Biochemist: The target is the nucleoid-associated protein HY257_01900 from a Chloroflexota bacterium.

Target sequence: MAKGKGGGRGMPAPRNAARPANSQNMLQSLQQKMLEAQEALANDTIDVSVGGGAVTVVMSGKQELRELKISPEAMSAGDVDMLQDLIIAAVNEALGKSQELAARRISTVTGGLNLPGPT

Starting minibinder sequence: SEEEEEEEEEEEEEERRRERRRRNNLRVIQPLETIVRILIEQVPDEDVAKKLRKQLRNMQRLKRRYRGRELSPEEFERELRRPLKKVLEILINN

Predicted starting complex, target first:
């Protein structure tokens, strides 16, 4: 940071200007809504089934895998390569849906304040 | 010098593609490790659980090597399938 370059560049905010009470309350409201969205994502669940129900995973909105189920029929078929592909496919799909869910919740918070959505 | 700018732009785009692939690979391995942990908790036979824990350690080693950039994305994707396949073989045969 260059010390010799003082303020006045761009749009400097007055140092002594108090923010209106409405601006302070809006910032606090945004922070609270973001905390609520993060908590909601941890409690959201995404269920993904692939292979006609052979593999099911449950993932949170925070991309945490919660459950794995492999059907008895898929286990007894013994096709390891197919099961491996289905597991990877289920994980990839769940990750994508978790990212979409997170994007929607964040967009709802920022869209309410006329801010750009997540990129 | 247009040739130099075009070449530099192509290298930057390729670097961005490789970095995206790397991030995706690191995203995928974490749920796969969790899958193995879930399976370890579900098996009642301790000898089977020990075999599964060995494969979990193999996956953790691969993750560290990849974070340390010791593997290309293609090598990592290929090598990661081995411990996962072994986990499934252990479960099907026990």
């Amino acid at each position: 940071m260059a010390k010799g370059k003082g303020g006045g560049r761009g749009m400097p905010a007055p140092r002594n200007a108090a923010r209106p009470a409405n601006s302070q309350n809006m910032l606090q409201s945004l922070q609270q809504k973001m905390l609520e969205a993060q908590e909601a994502l941890a409690n959201d669940t995404i269920d993904v089934s692939v292979g006609g129900g052979a593999v099911t995973v449950v993932m949170s909105g925070k991309q945490e895998l919660r459950e794995l189920k492999i059907s008895p029929e898929a286990m007894s078929a013994g096709d390891v390569d197919m099961l491996q592909d289905l597991i990877i496919a289920a994980v990839n799909e769940a990750l994508g849906k978790s990212q979409e869910l997170a994007a929607r919740r964040i967009s709802t918070v920022t869209g309410g304040l006329n801010l750009p959505g997540p990129t | 010098s247009e040739e130099e700018e075009e070449e530099e732009e192509e290298e930057e785009e390729e670097e961005r593609r490789r970095e995206r692939r790397r991030r995706n690979n690191l995203r995928v391995i974490q749920p796969l490790e969790t899958i193995v942990r879930i399976l370890i908790e579900q098996v009642p036979d301790e000898d089977v659980a020990k075999k599964l824990r060995k494969q979990l350690r193999n996956m953790q080693r691969l993750k560290r090597r990849y974070r340390g950039r010791e593997l290309s994305p293609e090598e990592f994707e290929r090598e990661l399938r081995r411990p996962l396949k072994k986990v499934l073989e252990i479960l099907i045969n026990n």

Structural biologist: All structures and binding effects here are computed, not measured, and may be mistaken.

Biochemist: With the starting binder as the parent, what does L39Y+L88I+L91Y do?

Structural biologist: Binder L39 rests on target L68, L88 sits among target V80, L83, Q84 and I87, and L91 grazes target M75. The variant is predicted to be very damaging. I88 keeps the same partners and Y91 lies against target I70 and M75, but Y39 has no stable contact and binder P31 leaves target L95. Those losses may outweigh the new packing.

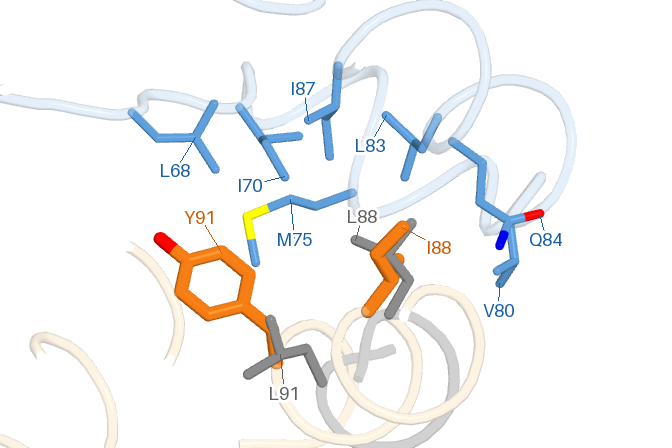
Binder L88I+L91Y, with old side chains gray and new ones orange, near target I70, M75, V80 and L83 in blue. Only one of the repeated predictions is pictured each time, with dashes for its possible hydrogen bonds; some don't hold up in repeat predictions, and the text doesn't count them.

Biochemist: What about L39F+Q42R+D47K?

Structural biologist: Binder L39 contacts target L68, Q42 only brushes it, and D47 has no lasting partner. This is expected to help greatly, and it becomes the parent. F39 stays on target L68, R42 forms a salt bridge with target E67, and K47 remains free. The larger nonpolar ring may cover the target leucine better, though no substitution is isolated.

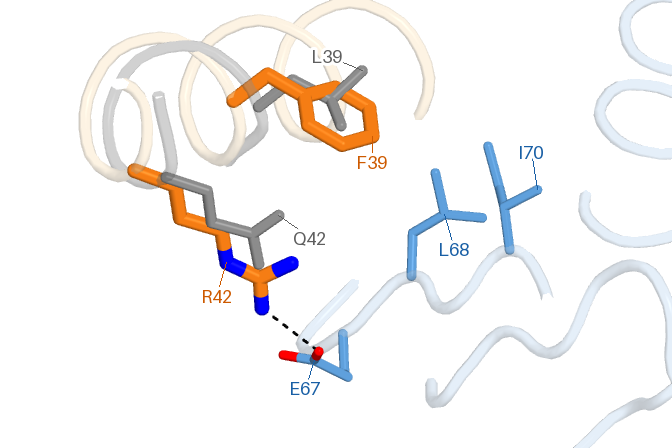
Binder L39F+Q42R beside target E67, L68 and I70.

Biochemist: How does N24Y+R27D+P31Y+L84S fare?

Structural biologist: Binder N24 skims target N92, R27 meets target Q99, P31 nestles among target M59, L65, V91 and L95, and L84 lies on target Q84 and I88. The set is predicted to be severely damaging, with no reliable placement of the binder. Tyrosine may be too big for the proline's niche, and serine offers little to a nonpolar surface.

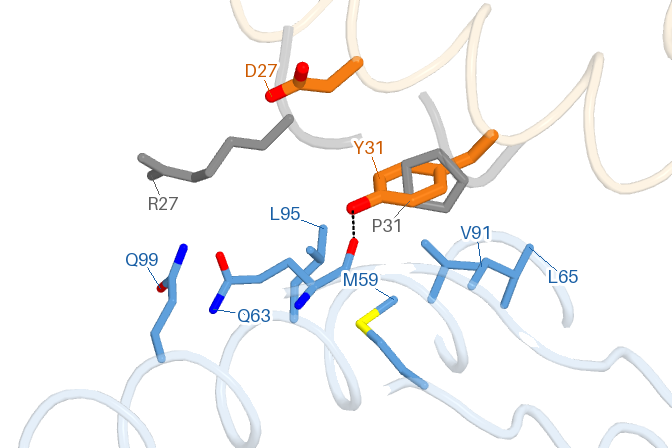
Binder P31Y+R27D with target M59, L65, V91, L95 and Q99.

Biochemist: And N24H+P31A+T34D+N94S?

Structural biologist: Binder N24 and P31 sit as just described, T34 touches target L65, and terminal N94 is unengaged. The variant is predicted to be advantageous and becomes the parent. H24 hydrogen-bonds to target N92 and leans on target L95, A31 touches target V91, and D34 stays on target L65. Binder R27 gains a hydrogen bond to target Q63 and contact with L95, while binder I38 settles against target E67. The added hydrogen bonds may contribute, but the credit belongs to the set.

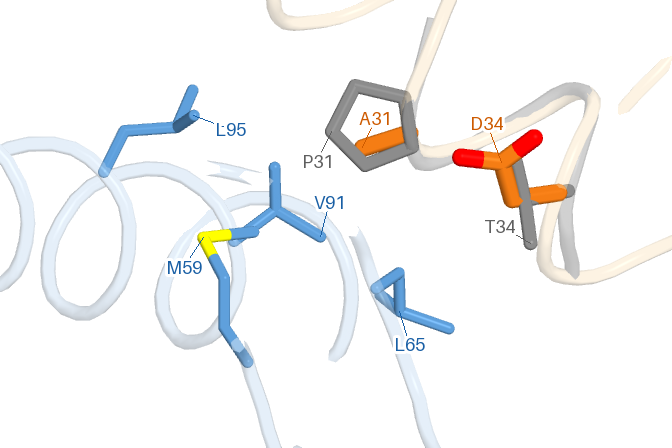
Binder P31A+T34D near target M59, L65, V91 and L95.

Biochemist: What happens with L32F+I35L+L84M+L88D?

Structural biologist: Binder L32 grazes target I87, I35 contacts target L65 and L68, and L84 and L88 line the target helix from V80 to I88. This is expected to hurt badly, and no dependable complex emerges. A likely cost is placing aspartate's charge among the target's nonpolar V80, L83 and I87.

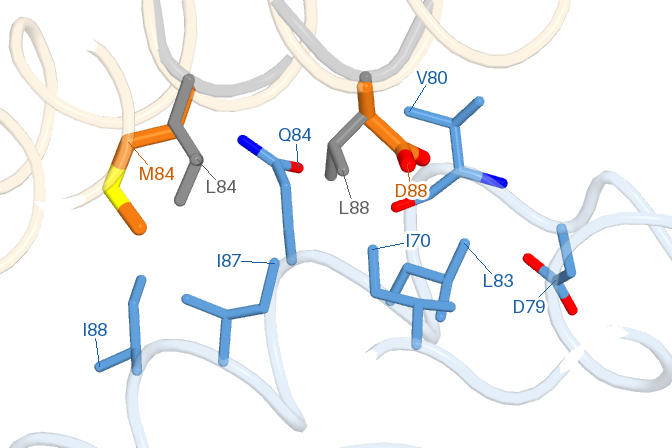
Binder L88D+L84M, overlaid on the parent's pose, with target V80, L83, I87 and I88.

Biochemist: What of D34V+I38Q+L84N?

Structural biologist: Binder D34 touches target L65, I38 meets target E67, and L84 spans target Q84, I87 and I88. The combination is predicted to be highly damaging. V34 keeps its partner, Q38 hydrogen-bonds to the target backbone at R66 and L68, and binder A31 and L32 gain packing. However, N84 retains only target Q84, and binder R42 loses its polar links. Reduced nonpolar coverage by position 84 is a plausible cause.

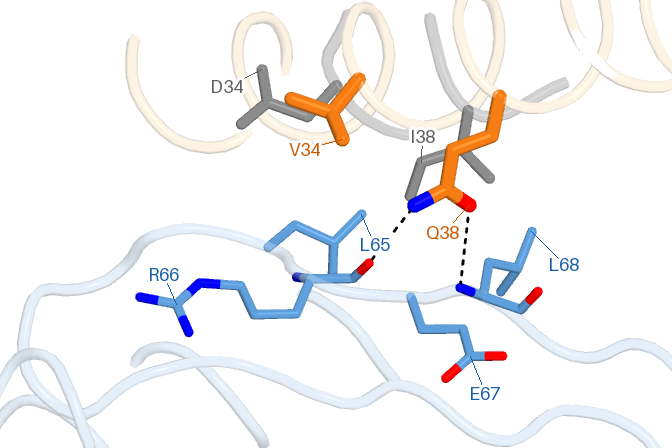
Binder I38Q+D34V along target L65, R66, E67 and L68.

Biochemist: Suppose the substitutions are D34L+R42T+L84W+E89D.

Structural biologist: Binder D34 and L84 have those same contacts, R42 pairs with target E67 and hydrogen-bonds to the L68 backbone, and E89 rests on target V80. These are expected to hurt greatly, leaving the binding arrangement uncertain. Tryptophan may be too bulky for the leucine's place against the target helix.

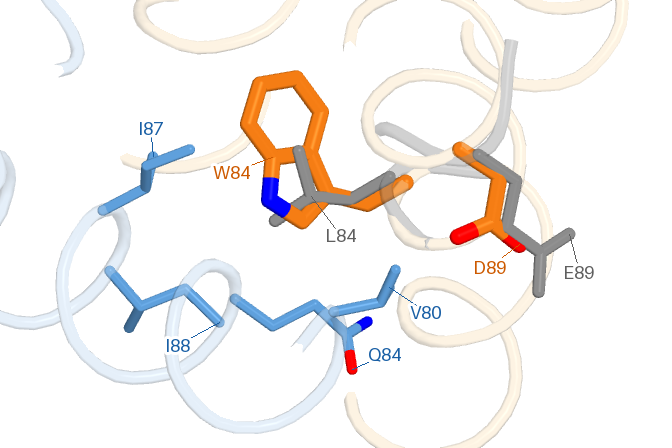
Binder L84W+E89D, superimposed on the parent's pose, with target V80, Q84, I87 and I88.

Biochemist: And R42Q+R69G+P73S?

Structural biologist: Of these binder residues, only R42 engages the target, at E67 and L68. The variant is predicted to be tolerated, with no real change, so the parent stays. None of the new residues holds a contact, which suggests the salt bridge is dispensable.

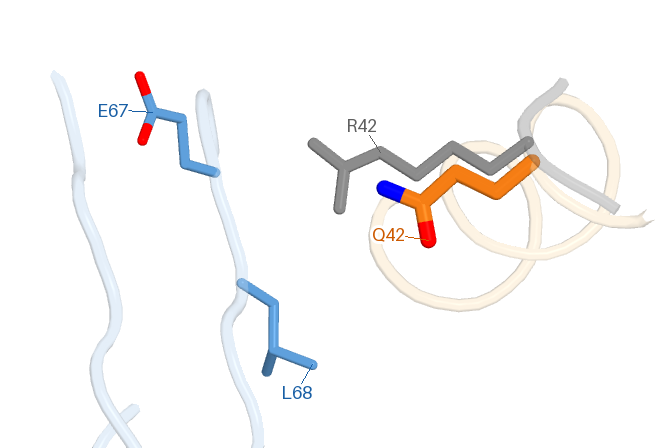
Binder R42Q beside target E67 and L68.

Biochemist: How about H24L+V28F+R42Y?

Structural biologist: Binder H24 contacts target N92 and L95, V28 sits on target V91, and R42 links to target E67 and L68. This is predicted to be very damaging. F28 reaches target I88, V91, N92 and L95, but L24 only skims target Q99 and Y42 is unengaged. The binder shifts, and its A31, D34 and I38 lose their packing, perhaps because the ring at 28 displaces the first helix.

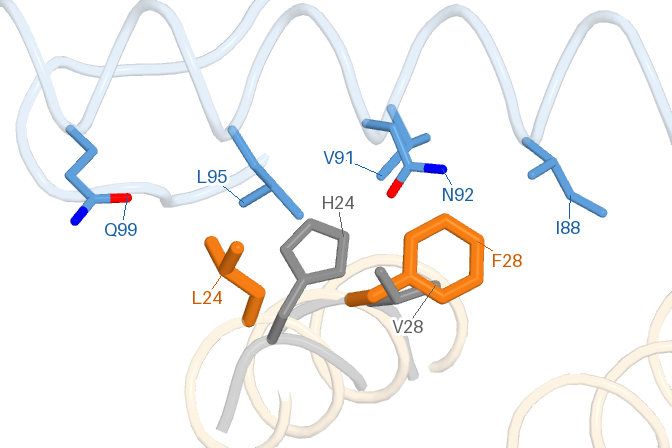
Binder V28F+H24L near target I88, V91, N92, L95 and Q99.

Biochemist: What does R27F+F39R+R42I give?

Structural biologist: Binder R27 engages target Q63 and L95, F39 covers target L68, and R42 bonds to target E67 and L68. The change is expected to hurt severely, and it yields no trustworthy pose. Charged arginine at 39 probably suits the target leucine poorly, although the other substitutions could contribute.

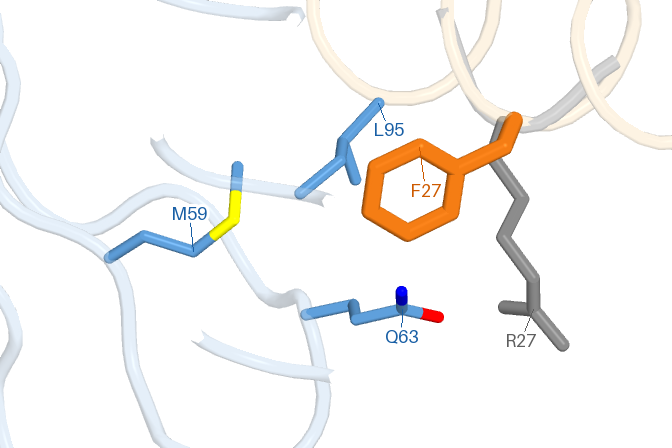
Binder R27F, placed on the parent's pose, with target M59, Q63 and L95.

Biochemist: And R27L+I35V+L91V+I92V?

Structural biologist: Binder R27 meets target Q63 and L95, I35 lies on target L65 and L68, L91 brushes target M75, and I92 touches target M75 and G78. These are predicted to be tolerated, without replacing the parent. L27 keeps target L95, V35 keeps both partners, and V91 settles on target M75, while V92 makes only glancing contacts. Enough nonpolar packing seems to survive.

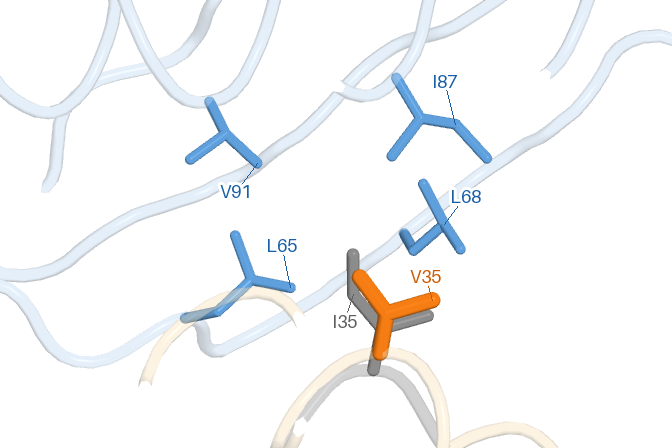
Binder I35V among target L65, L68, I87 and V91.

Biochemist: What follows from V28F+R42K+L88N?

Structural biologist: Binder V28 touches target V91, R42 reaches target E67 and L68, and L88 sits among target V80, L83, Q84 and I87. The variant is predicted to be strongly damaging, with no convincing docking. Polar asparagine may be a poor match for that largely greasy patch, and F28 may add crowding.

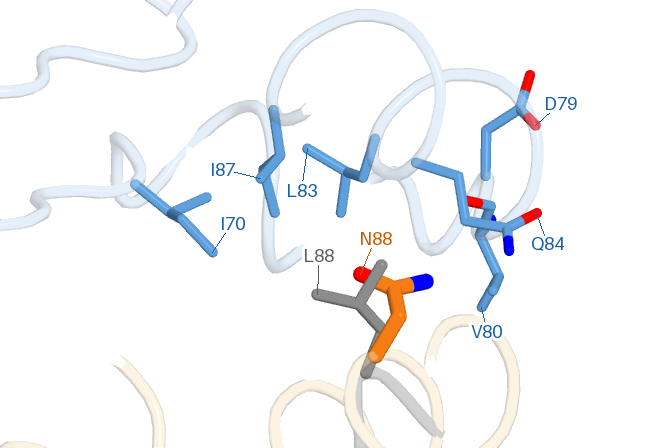
Binder L88N, overlaid on the parent's pose, with target V80, L83, Q84 and I87.

Biochemist: How does L80Y+R81L+I92V compare?

Structural biologist: Binder L80 grazes target I88, and I92 contacts target M75 and G78. Binder R81 has a backbone hydrogen bond to target Q84, a salt bridge with D85 and packing against I88. The set is expected to hurt badly, and the binder finds no clear position. Since I92V appears in a tolerated variant, suspicion falls on the lost charge at 81 or the added bulk at 80.

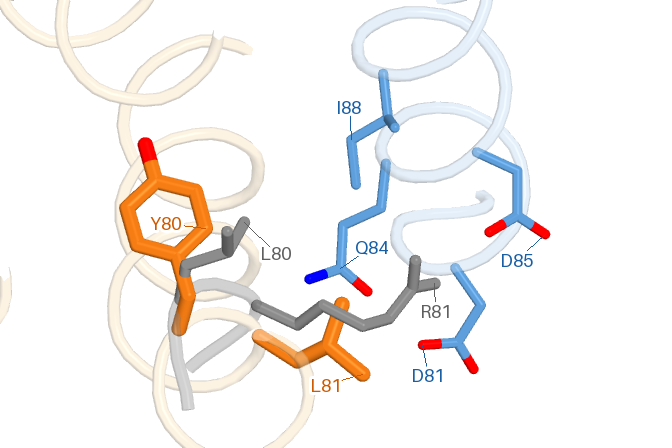
Binder R81L+L80Y, superimposed on the parent's pose, with target D81, Q84, D85 and I88.

Biochemist: What about R27T+F39L+L88V+I92M?

Structural biologist: Binder R27 contacts target Q63 and L95, F39 covers target L68, L88 occupies the patch around target L83, and I92 meets target M75 and G78. This is predicted to be very damaging. T27 keeps target L95, L39 keeps target L68, and M92 reaches target G78, V80 and L83. V88 loses target Q84 and I87, however, and binder D34 and I35 also shed contacts. The smaller side chains at 39 and 88 may underfill the interface.

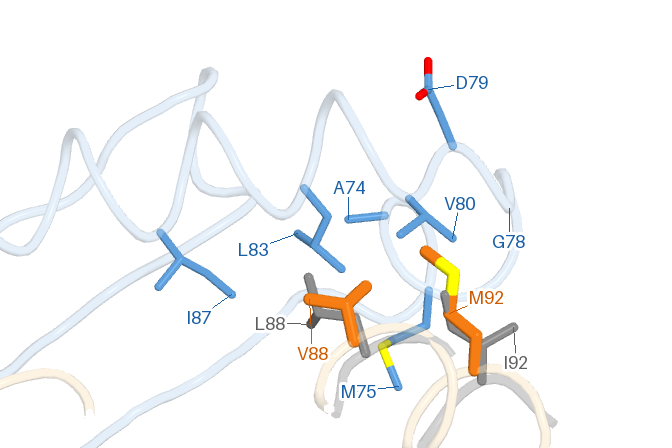
Binder L88V+I92M near target M75, G78, V80, L83 and I87.

Biochemist: And R27Y+I38L+K85S?

Structural biologist: Binder R27 has those same partners, I38 touches target E67, and K85 lies over target V80 and Q84 while pairing with D81. The variant is predicted to be tolerated, about level with the parent, which is kept. Y27 rests on target Q63 and L95, L38 stays on target E67, and S85 makes only faint contact. This salt bridge also appears optional.

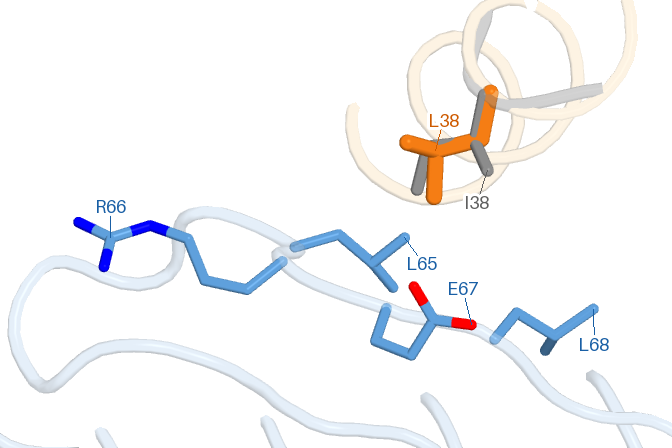
Binder I38L alongside target L65, R66, E67 and L68.

Biochemist: What is the effect of L32K+I38L+R81Y?

Structural biologist: Binder L32 skims target I87, I38 meets target E67, and R81 engages target Q84, D85 and I88. Together the substitutions are expected to hurt greatly, giving no reliable complex. I38L is tolerated in other company, so a charge near target I87 or the loss of the arginine is the likelier cause.

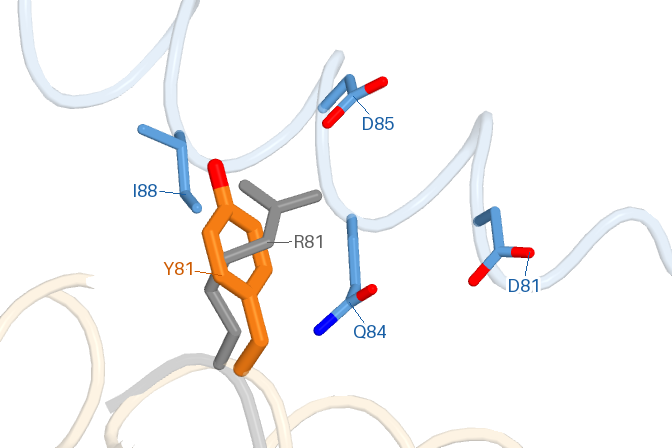
Binder R81Y, placed on the parent's pose, with target D81, Q84, D85 and I88.

Biochemist: How does H24R+F39L+P83I+E89K do?

Structural biologist: Binder H24 contacts target N92 and L95, F39 covers target L68, E89 touches target V80, and P83 has no regular partner. This is predicted to be highly damaging. R24 and K89 merely brush target N92 and V80 respectively, L39 and I83 hold no contact, and binder D34 and K85 lose some packing. The interface seems to loosen in several places at once.

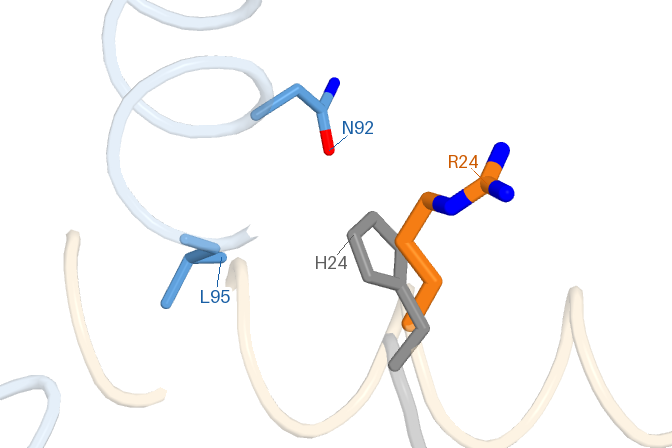
Binder H24R beside target N92 and L95.

Biochemist: And R23Q+Q30R+R42N+R82K?

Structural biologist: Among these binder residues, only R42 has consistent partners, target E67 and L68. The set is predicted to be tolerated, and the parent stands. None of the new side chains engages, though binder D34 gains a hydrogen bond to the backbone of target L65. Again, R42 looks replaceable.

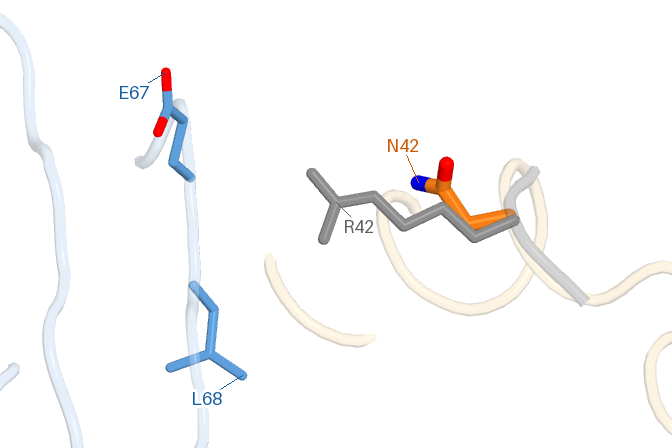
Binder R42N next to target E67 and L68.

Biochemist: Which design comes out best overall?

Structural biologist: The one carrying L39F+Q42R+D47K and N24H+P31A+T34D+N94S. It is predicted to be far better than the start, with a confidently modelled interface.

Its sequence is: SEEEEEEEEEEEEEERRRERRRRHNLRVIQALEDIVRIFIERVPDEKVAKKLRKQLRNMQRLKRRYRGRELSPEEFERELRRPLKKVLEILINS

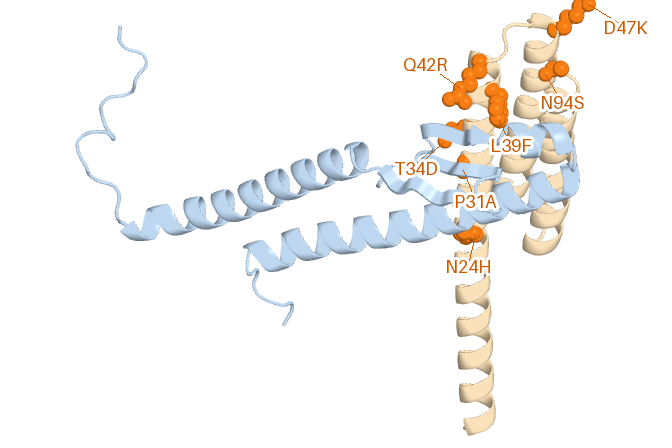
The whole final complex, with the target pale blue, the binder pale orange and side chains that differ from the start as orange spheres.

Biochemist: So what does this target want from a binder?

Structural biologist: The predictions favor closely fitted nonpolar packing from the binder's first and third helices, though every preference is inferred from grouped substitutions. On the first helix, they favor phenylalanine at 39 against target L68, isoleucine or valine at 35 against target L65 and L68, and compact residues at 28 and 31 facing target V91. Histidine at 24 adds a hydrogen bond to target N92.

On the third helix, they favor leucines at 84 and 88 against the target helix from V80 to I88, and arginine at 81 opposite target D85. Binder position 27 is more permissive, and the salt bridges from 42 and 85 appear individually expendable. The predictions argue against polar replacements at binder 39, 84 and 88, large rings at 28, 31 and 84, and giving up F39 or R81.